The target was thioredoxin from Companilactobacillus: MNNMKTFEDYGVKDWHEVTKEGKHIMFWHADWCPDCKFIEPKLPELEQEYSDFNWISFNRDDNMEIAQELGIMGIPSFIIIENGKEIGRLVNKDRKTKEEVETFINSVVNK

The starting minibinder had this sequence: PSLEERERRLAKFKAAKDDSLSFFENGPKIKDPELRRRQNEFVRRLEKAKNAEEFIRILREMLRWAEEKMGKSKNKADKLLIKNLRWILNLLLQ

Predicted starting complex, target first:
């Protein structure tokens, strides 16, 4: 079972308060999204592999204003925030494998 | 407009179209059979739209229809349809 914290678990309205310090990965999804269901079983492995990041789940249907602000067109999607600033994004509707997510994260951290 | 700007606008249109069609295909289904039939008619028109202007025009028509028929509905699927239509239009009109 995926135990990733949701944005709502933090009890704040402004996502900048959660991400202002340290490294964070946003996982954007919705209940109806089949490709989200494809990657979700792999998220525990990804969280373990990249445990120096704080992983945060964002349901797009529950966070449409934030999704608008960030331009989340397509899910599942991933955004990496370091010290309050976006440093990379993998945002589109395409299905993503664990390997593709790994490649994305590694490309951002090895800059 | 520069080549870079034209490419950005085209990419934005394609991403918005793909996202909305994925939602229509996979999202929660409207319960009322007549409304679902009308939604399917709009979706077919959206699939055929070849540019952002045509797509936006169809989306506006679809939103007006959805607000008229489902604007006061307490049903989750109806509300989500309206929310997604507004959301996509907002992104495209910026």

All structures and binding outcomes here are predictions from a modelled interface, not measurements.

Round 1 made the substitution Asp19→Asn in helix 1 of the binder. Asp19 had formed a salt bridge with the target's Arg60, rested against its Met73 and hydrogen-bonded to its Gly74 backbone. In simulations, the variant was predicted to bind far less favorably than the starting design, which remained the baseline. Asn19 kept only a hydrogen bond to target Arg60. Asparagine is nearly the shape of aspartate, so the missing negative charge was the likely cause.

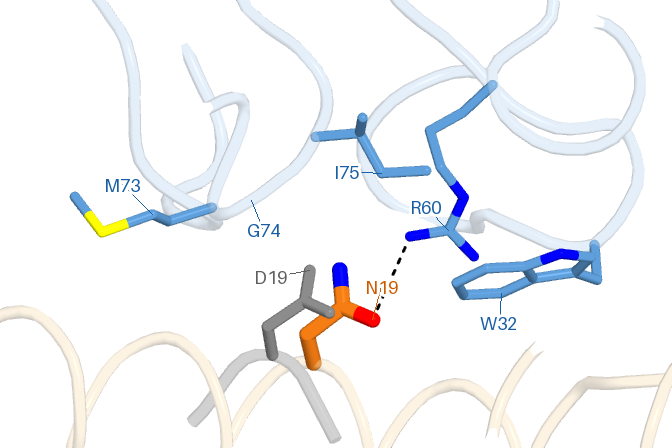
Asp19→Asn near target Trp32, Arg60, Met73, Gly74 and Ile75, with the old side chain gray, the new one orange and target residues blue. Only one of the repeated predictions is pictured each time, with dashes for its possible hydrogen bonds; the text follows the consensus of the predictions, so the two can differ.

Round 2 tried Asn26→Leu, also in helix 1, where the asparagine lay against the target's loop residues Trp32 and Pro34. The substitution was predicted to reduce affinity and was dropped. Leu26 still reached target Pro34 but lost Trp32, suggesting that fit against the indole ring mattered more than added hydrophobicity.

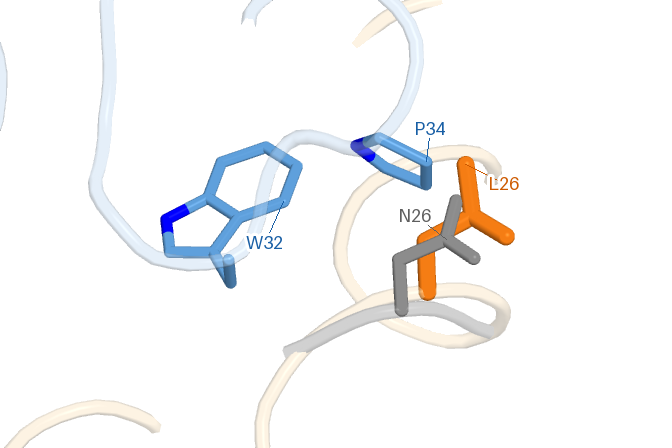
Asn26→Leu beside target Trp32 and Pro34.

Round 3 introduced Leu80→Ala in helix 4, where the leucine had leaned on target Asp61. The binder was expected to bind less tightly, so Leu80 stayed. Ala80 made no lasting contact with the target, probably because a methyl group was too short to span the gap.

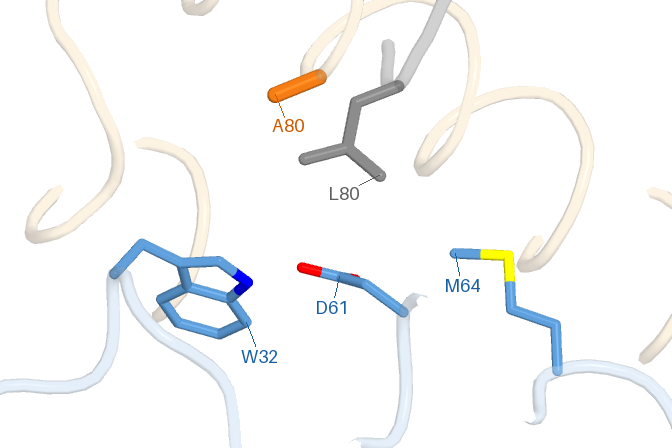
Leu80→Ala with target Trp32, Asp61 and Met64.

Round 4 combined Phe23→Glu/Trp87→Ser. Binder Phe23 had touched target Trp32, while binder Trp87 covered the target's Arg60, Met64, Ala67, Gln68 and Ile72 and hydrogen-bonded to the Met64 backbone. The variant was computed to bind far less favorably than the baseline and was discarded. It had no reliable placement on the target, so new contacts could not be read. Replacing both aromatic rings with polar groups probably removed much of the buried surface, although the blame could not be divided.

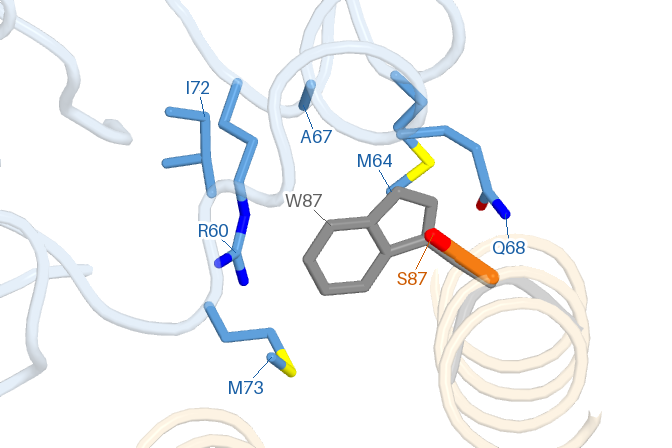
Trp87→Ser, with the variant laid onto the earlier design's pose, near target Arg60, Met64, Ala67, Gln68, Ile72 and Met73.

Round 5 tested Asp18→Trp/Phe23→Ile, at helix 1 positions that had met target Lys93 and Trp32, respectively. The pair was predicted to reduce affinity sharply and was not kept. Again the model gave no trustworthy arrangement of the complex. Loss of the binder's Phe23 ring was common to this round and the previous one, making it a suspect, but a bulky tryptophan at position 18 could also have interfered.

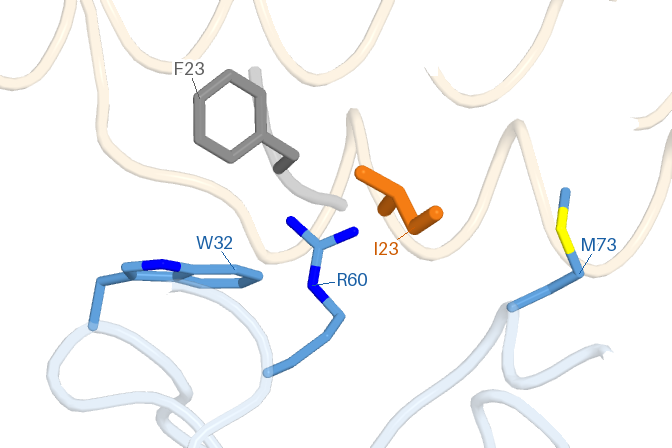
Phe23→Ile with target Trp32, Arg60 and Met73.

Round 6 made Ala16→Leu, where the alanine had only grazed target Met73. The binder was expected to bind about as tightly, and the baseline stood. Leu16 settled against that methionine, but binder Ala15 and Asp19 lost touch with it, and Asp19 lost its hydrogen bond to target Gly74. The new packing seemed merely to replace existing contacts.

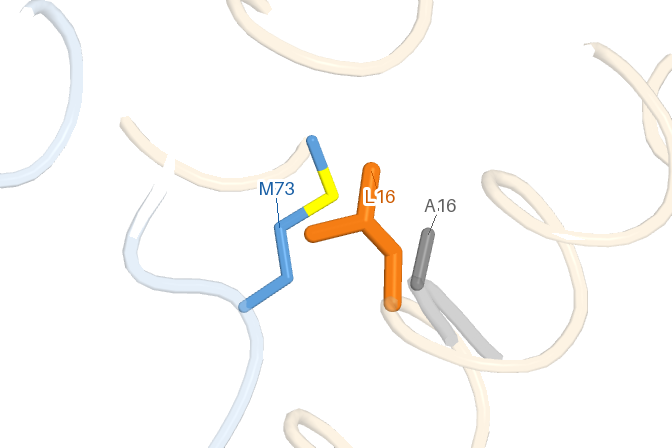
Ala16→Leu beside target Met73.

Round 7 paired Asp18→Glu/Asn84→Tyr. Binder Asp18 had rested on target Lys93, and binder Asn84, in helix 4, had only brushed the target's Arg60, Asp61 and Met64. In simulations the variant was predicted to bind more favorably, and it became the baseline. Glu18 kept the lysine contact and Tyr84 lay against target Met64, while binder Asp19 slipped off target Met73. A ring against methionine is a plausible source of the gain, but neither substitution was tested alone.

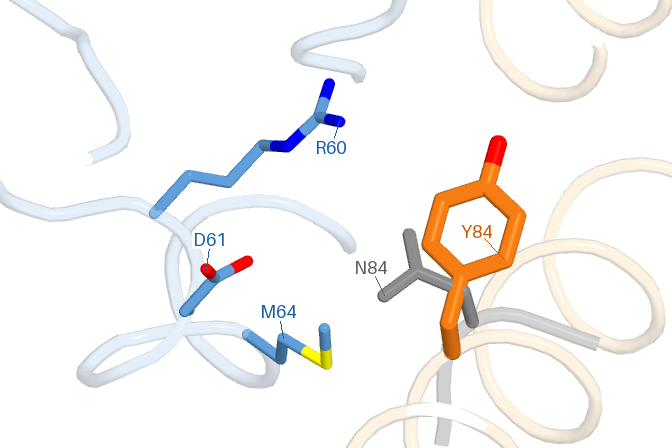
Asn84→Tyr with target Arg60, Asp61 and Met64.

Round 8 applied Glu18→Asp/Asn90→Arg to this baseline, in which the glutamate touched target Lys93 and the asparagine scarcely reached target Gln68. The pair was predicted to be roughly neutral for affinity and was not adopted. Asp18 held the lysine contact, and Arg90 both lay against target Gln68 and hydrogen-bonded to it. Such a bond may earn little because it replaces bonds to water.

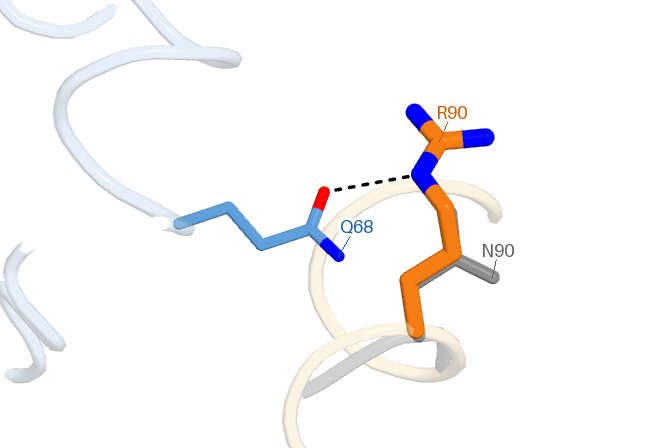
Asn90→Arg beside target Gln68.

Round 9 tried Glu18→Tyr/Asn90→His, changing the same neighbors of target Lys93 and Gln68. Binding was expected to be about as tight, leaving the baseline unchanged. Tyr18 stayed on the lysine and added a hydrogen bond to target Asp35, while His90 packed and hydrogen-bonded with target Gln68. However, binder Ala15, Asp19 and Trp87 lost contacts with target Met73, Gly74 and Ala67, respectively, which may have cancelled the gains.

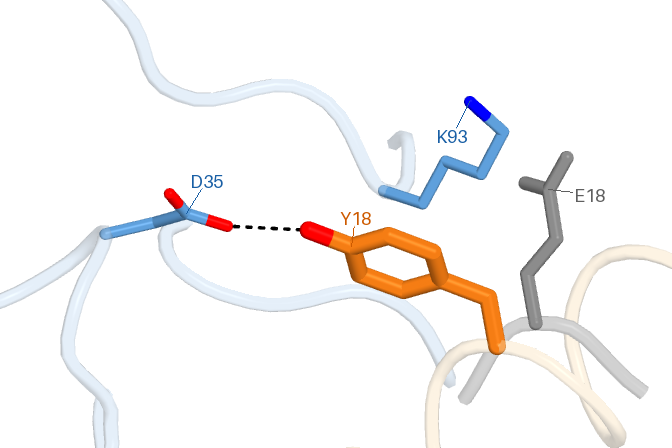
Glu18→Tyr with target Asp35 and Lys93.

Round 10 introduced Asp19→Glu/Trp87→Phe. The aspartate had engaged target Arg60 and Gly74, and the tryptophan target Arg60, Met64, Ala67 and Ile72. The variant was computed to bind about as favorably as the baseline, which was retained. Glu19 preserved the salt bridge and backbone hydrogen bond and also touched target Met73. Phe87 covered target Arg60, Met64, Ala67 and Gln68, without the indole's hydrogen bond. Keeping a negative charge at one position and an aromatic ring at the other apparently sufficed.

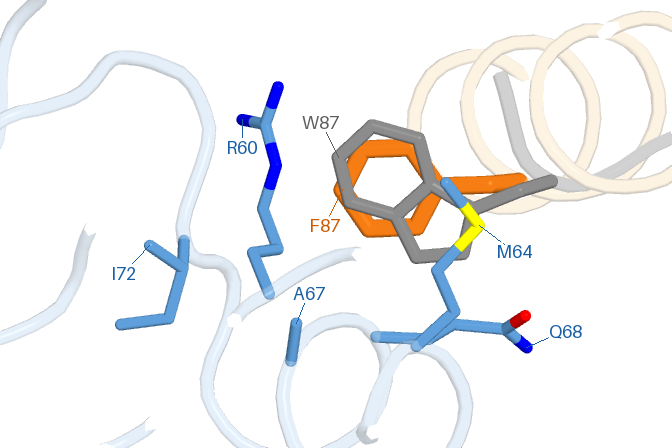
Trp87→Phe with target Arg60, Met64, Ala67, Gln68 and Ile72.

Round 11 tested Ala16→Asp/Trp87→Thr. The alanine had been at the fringe of target Met73, while the tryptophan spanned the patch around target Met64. A large loss of affinity was predicted, and the pair was dropped. Asp16 touched target Met73, but Thr87 reached only target Met64, and binder Asp19 lost its bond to target Gly74. Threonine was probably too small for the patch, though a new acid near Asp19 may also have hurt.

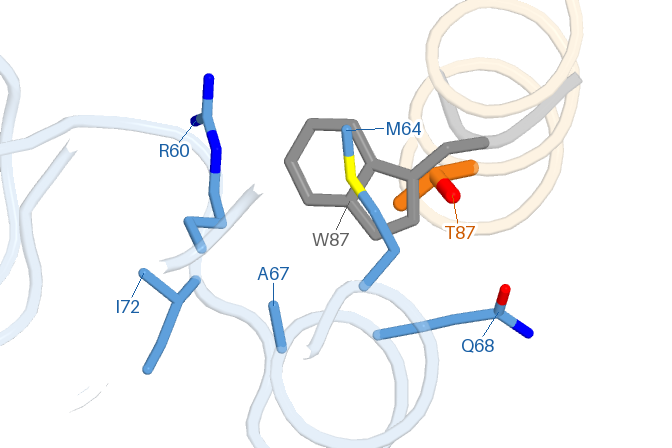
Trp87→Thr with target Arg60, Met64, Ala67, Gln68 and Ile72.

Round 12 made Glu18→Lys/Leu80→Phe, at residues resting on target Lys93 and Asp61, respectively. The binder was expected to bind less tightly, so neither was kept. Lys18 remained against the target lysine, bringing like charges together. Phe80 reached target Asp61 and Met64, but binder Lys83 lost its hydrogen bond to the former and binder Tyr84 its contact with the latter. Charge repulsion, crowding by the ring, or both could explain the result.

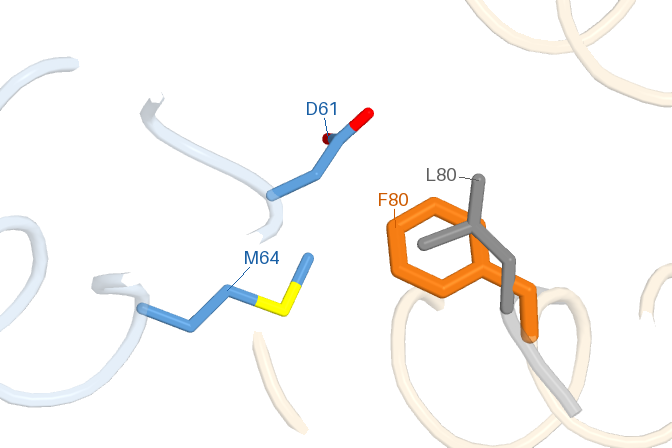
Leu80→Phe beside target Asp61 and Met64.

Round 13 combined Asp19→Ala/Pro28→Ala. The aspartate had held target Arg60 and Gly74, and the proline, in a binder loop, had touched target Trp32. In simulations the variant was predicted to bind less favorably, and the baseline stood. Ala19 met only target Met73, and Ala28 had no stable partner. The result fitted a need for charge at position 19, although the proline's share could not be separated.

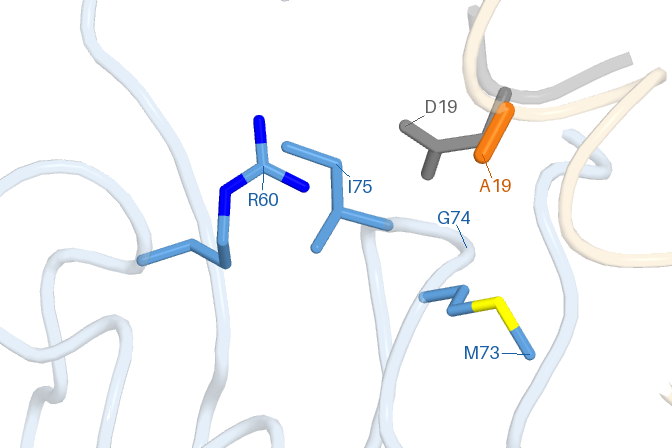
Asp19→Ala with target Arg60, Met73, Gly74 and Ile75.

Round 14 tried Ser22→Tyr in helix 1, where the serine had made only glancing contact with target Trp32. The substitution was predicted to enhance affinity and joined the baseline. Tyr22 lay against the target's Trp32, Cys33, Pro34 and Lys93 and hydrogen-bonded to both the backbone and side chain of its Asp35. The ring probably filled space that serine had left empty while carrying a hydroxyl to polar partners. The gain came even though binder Tyr84 lost contact with target Met64.

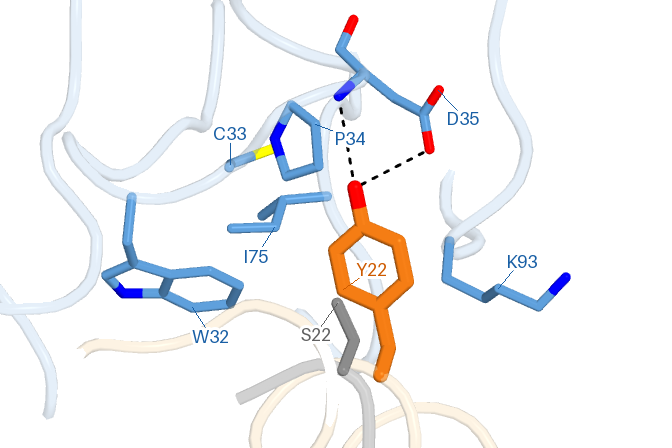
Ser22→Tyr with target Trp32, Cys33, Pro34, Asp35, Ile75 and Lys93.

Round 15 introduced Tyr22→Ile/Leu91→Tyr. The tyrosine had engaged target Trp32 through Asp35 and Lys93, and the helix 4 leucine target Gln68 and Met73. Binding was expected to be less tight, and the pair was set aside. Ile22 kept only target Trp32 and Lys93, and Tyr91 only target Met73. Isoleucine's shorter reach and missing hydroxyl were a likely cause, though position 91 may have contributed.

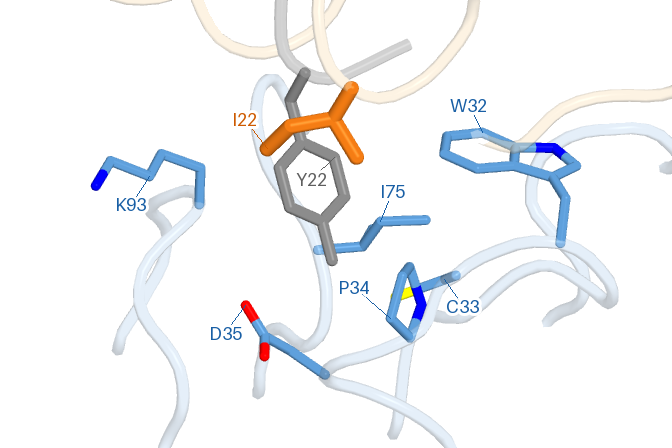
Tyr22→Ile with target Trp32, Cys33, Pro34, Asp35, Ile75 and Lys93.

Round 16 tested Glu18→Arg/Tyr22→Ile. The glutamate by now only skimmed target Lys93, while the tyrosine lay between that lysine and target Trp32 through Asp35. The variant was computed to bind less favorably and was not kept. Arg18 formed a salt bridge with target Asp94, but Ile22 touched only target Trp32 and Pro34, and binder Asp19 and Pro28 also lost contacts. The new ion pair apparently could not make up for these losses.

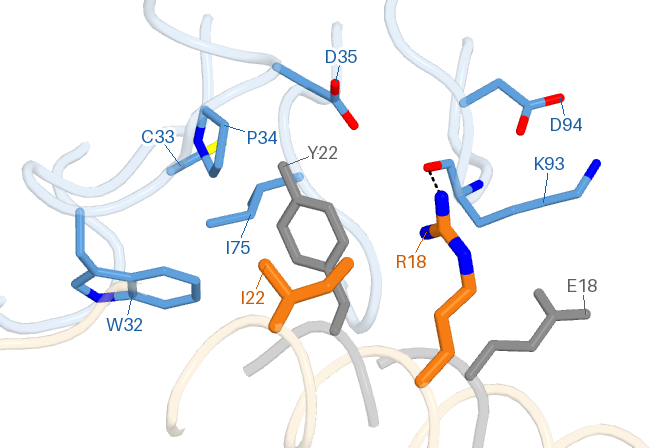
Glu18→Arg/Tyr22→Ile with target Trp32, Cys33, Pro34, Asp35, Ile75, Lys93 and Asp94.

Round 17 paired Leu80→Met/Leu91→Phe. The first leucine had touched target Asp61, and the second target Gln68 and Met73. Predicted affinity was about the same, so the baseline stayed. Met80 preserved its predecessor's contact. Phe91 lost target Gln68 but kept Met73, which binder Trp87 and Ile88 now also reached. Both positions seemed to tolerate these hydrophobic replacements, at least together.

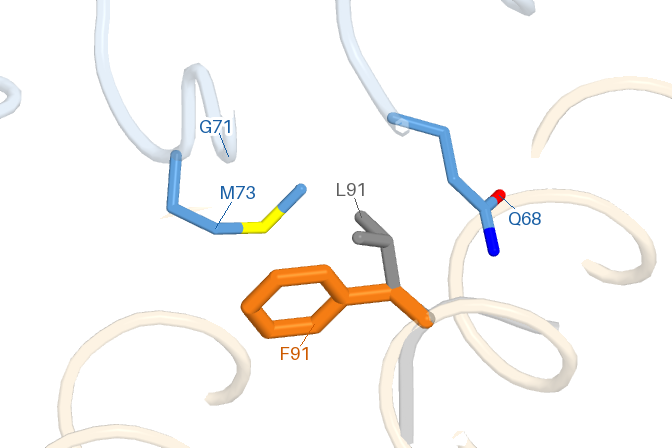
Leu91→Phe with target Gln68, Gly71 and Met73.

Round 18 made Arg37→Glu in helix 2, where the arginine had no persistent contact with the target. The binder was expected to bind about as tightly, and the substitution was not carried forward. Glu37 found no partner either, so the charge reversal was probably too far from the interface to matter.

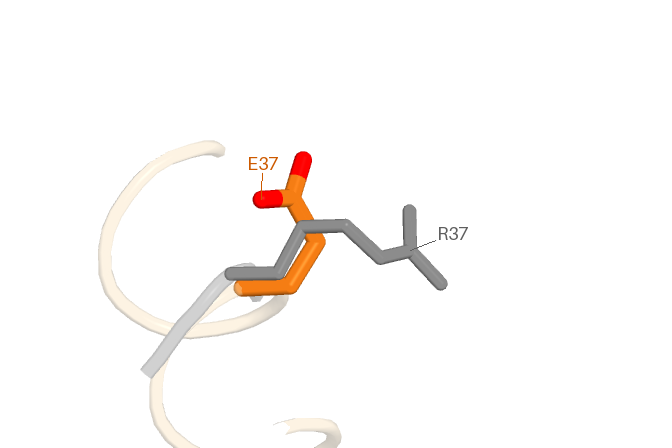
Arg37→Glu, with no target residue close enough to be drawn.

Round 19 tried Lys83→Phe in helix 4. The lysine had hydrogen-bonded to the backbone of target Asp61 and lain against target Met64. In simulations the variant was predicted to bind less favorably, so Lys83 stayed. Phe83 kept the methionine contact, but its ring could not donate the hydrogen bond, which likely accounted for the decline.

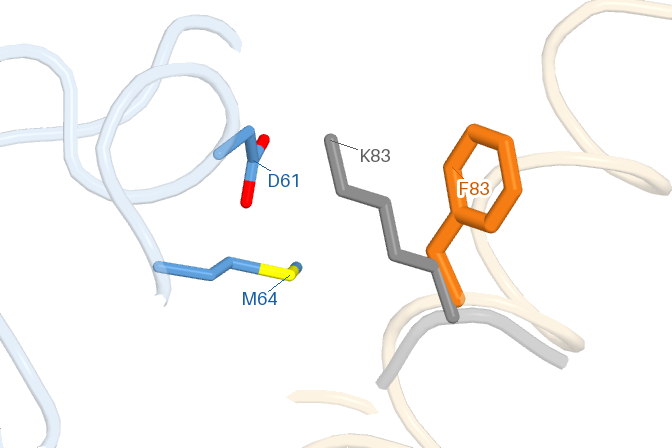
Lys83→Phe beside target Asp61 and Met64.

The best design overall carried Asp18→Glu/Ser22→Tyr/Asn84→Tyr and was predicted to bind far more favorably than the start, with a confidently modelled interface. Its sequence was: PSLEERERRLAKFKAAKEDSLYFFENGPKIKDPELRRRQNEFVRRLEKAKNAEEFIRILREMLRWAEEKMGKSKNKADKLLIKYLRWILNLLLQ

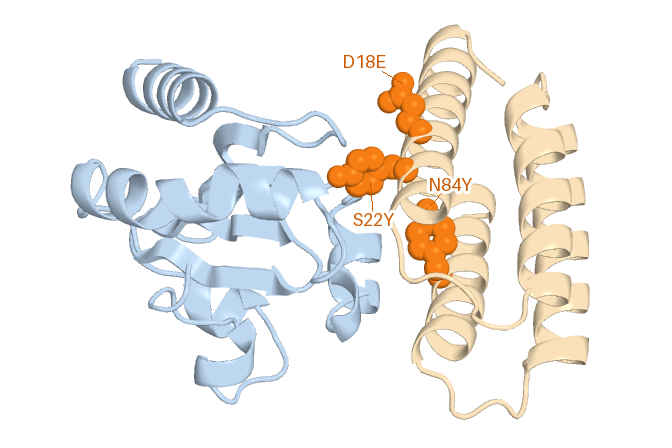
The whole final complex, with the target pale blue, the binder pale orange and side chains that differ from the start as orange spheres.

The predictions favored a binder that gripped this target with helices 1 and 4. Helix 1 did best with an acid at position 19 facing target Arg60, and a tyrosine at 22 that combined ring packing with hydrogen bonds to target Asp35. Binder Phe23, Asn26 and the loop residue Pro28 gathered around target Trp32, though only Asn26 was varied alone. Helix 4 did best with an aromatic ring at 87 over the target's Met64 patch, leucine or methionine at 80, and a lysine at 83 reaching the target's Asp61 backbone. Binder Glu18 and Tyr84 were favored as a pair, and a hydrophobic residue at 91 suited target Met73.

The predictions argued against neutralizing binder position 19, shrinking 22, 80 or 87, removing the ring at 23, or placing leucine at 26 or phenylalanine at 83, with the evidence for 22, 23 and 87 coming partly or wholly from paired substitutions. Extra contacts at binder positions 16 and 90 brought no predicted gain, so each new contact had to be weighed against whatever it displaced.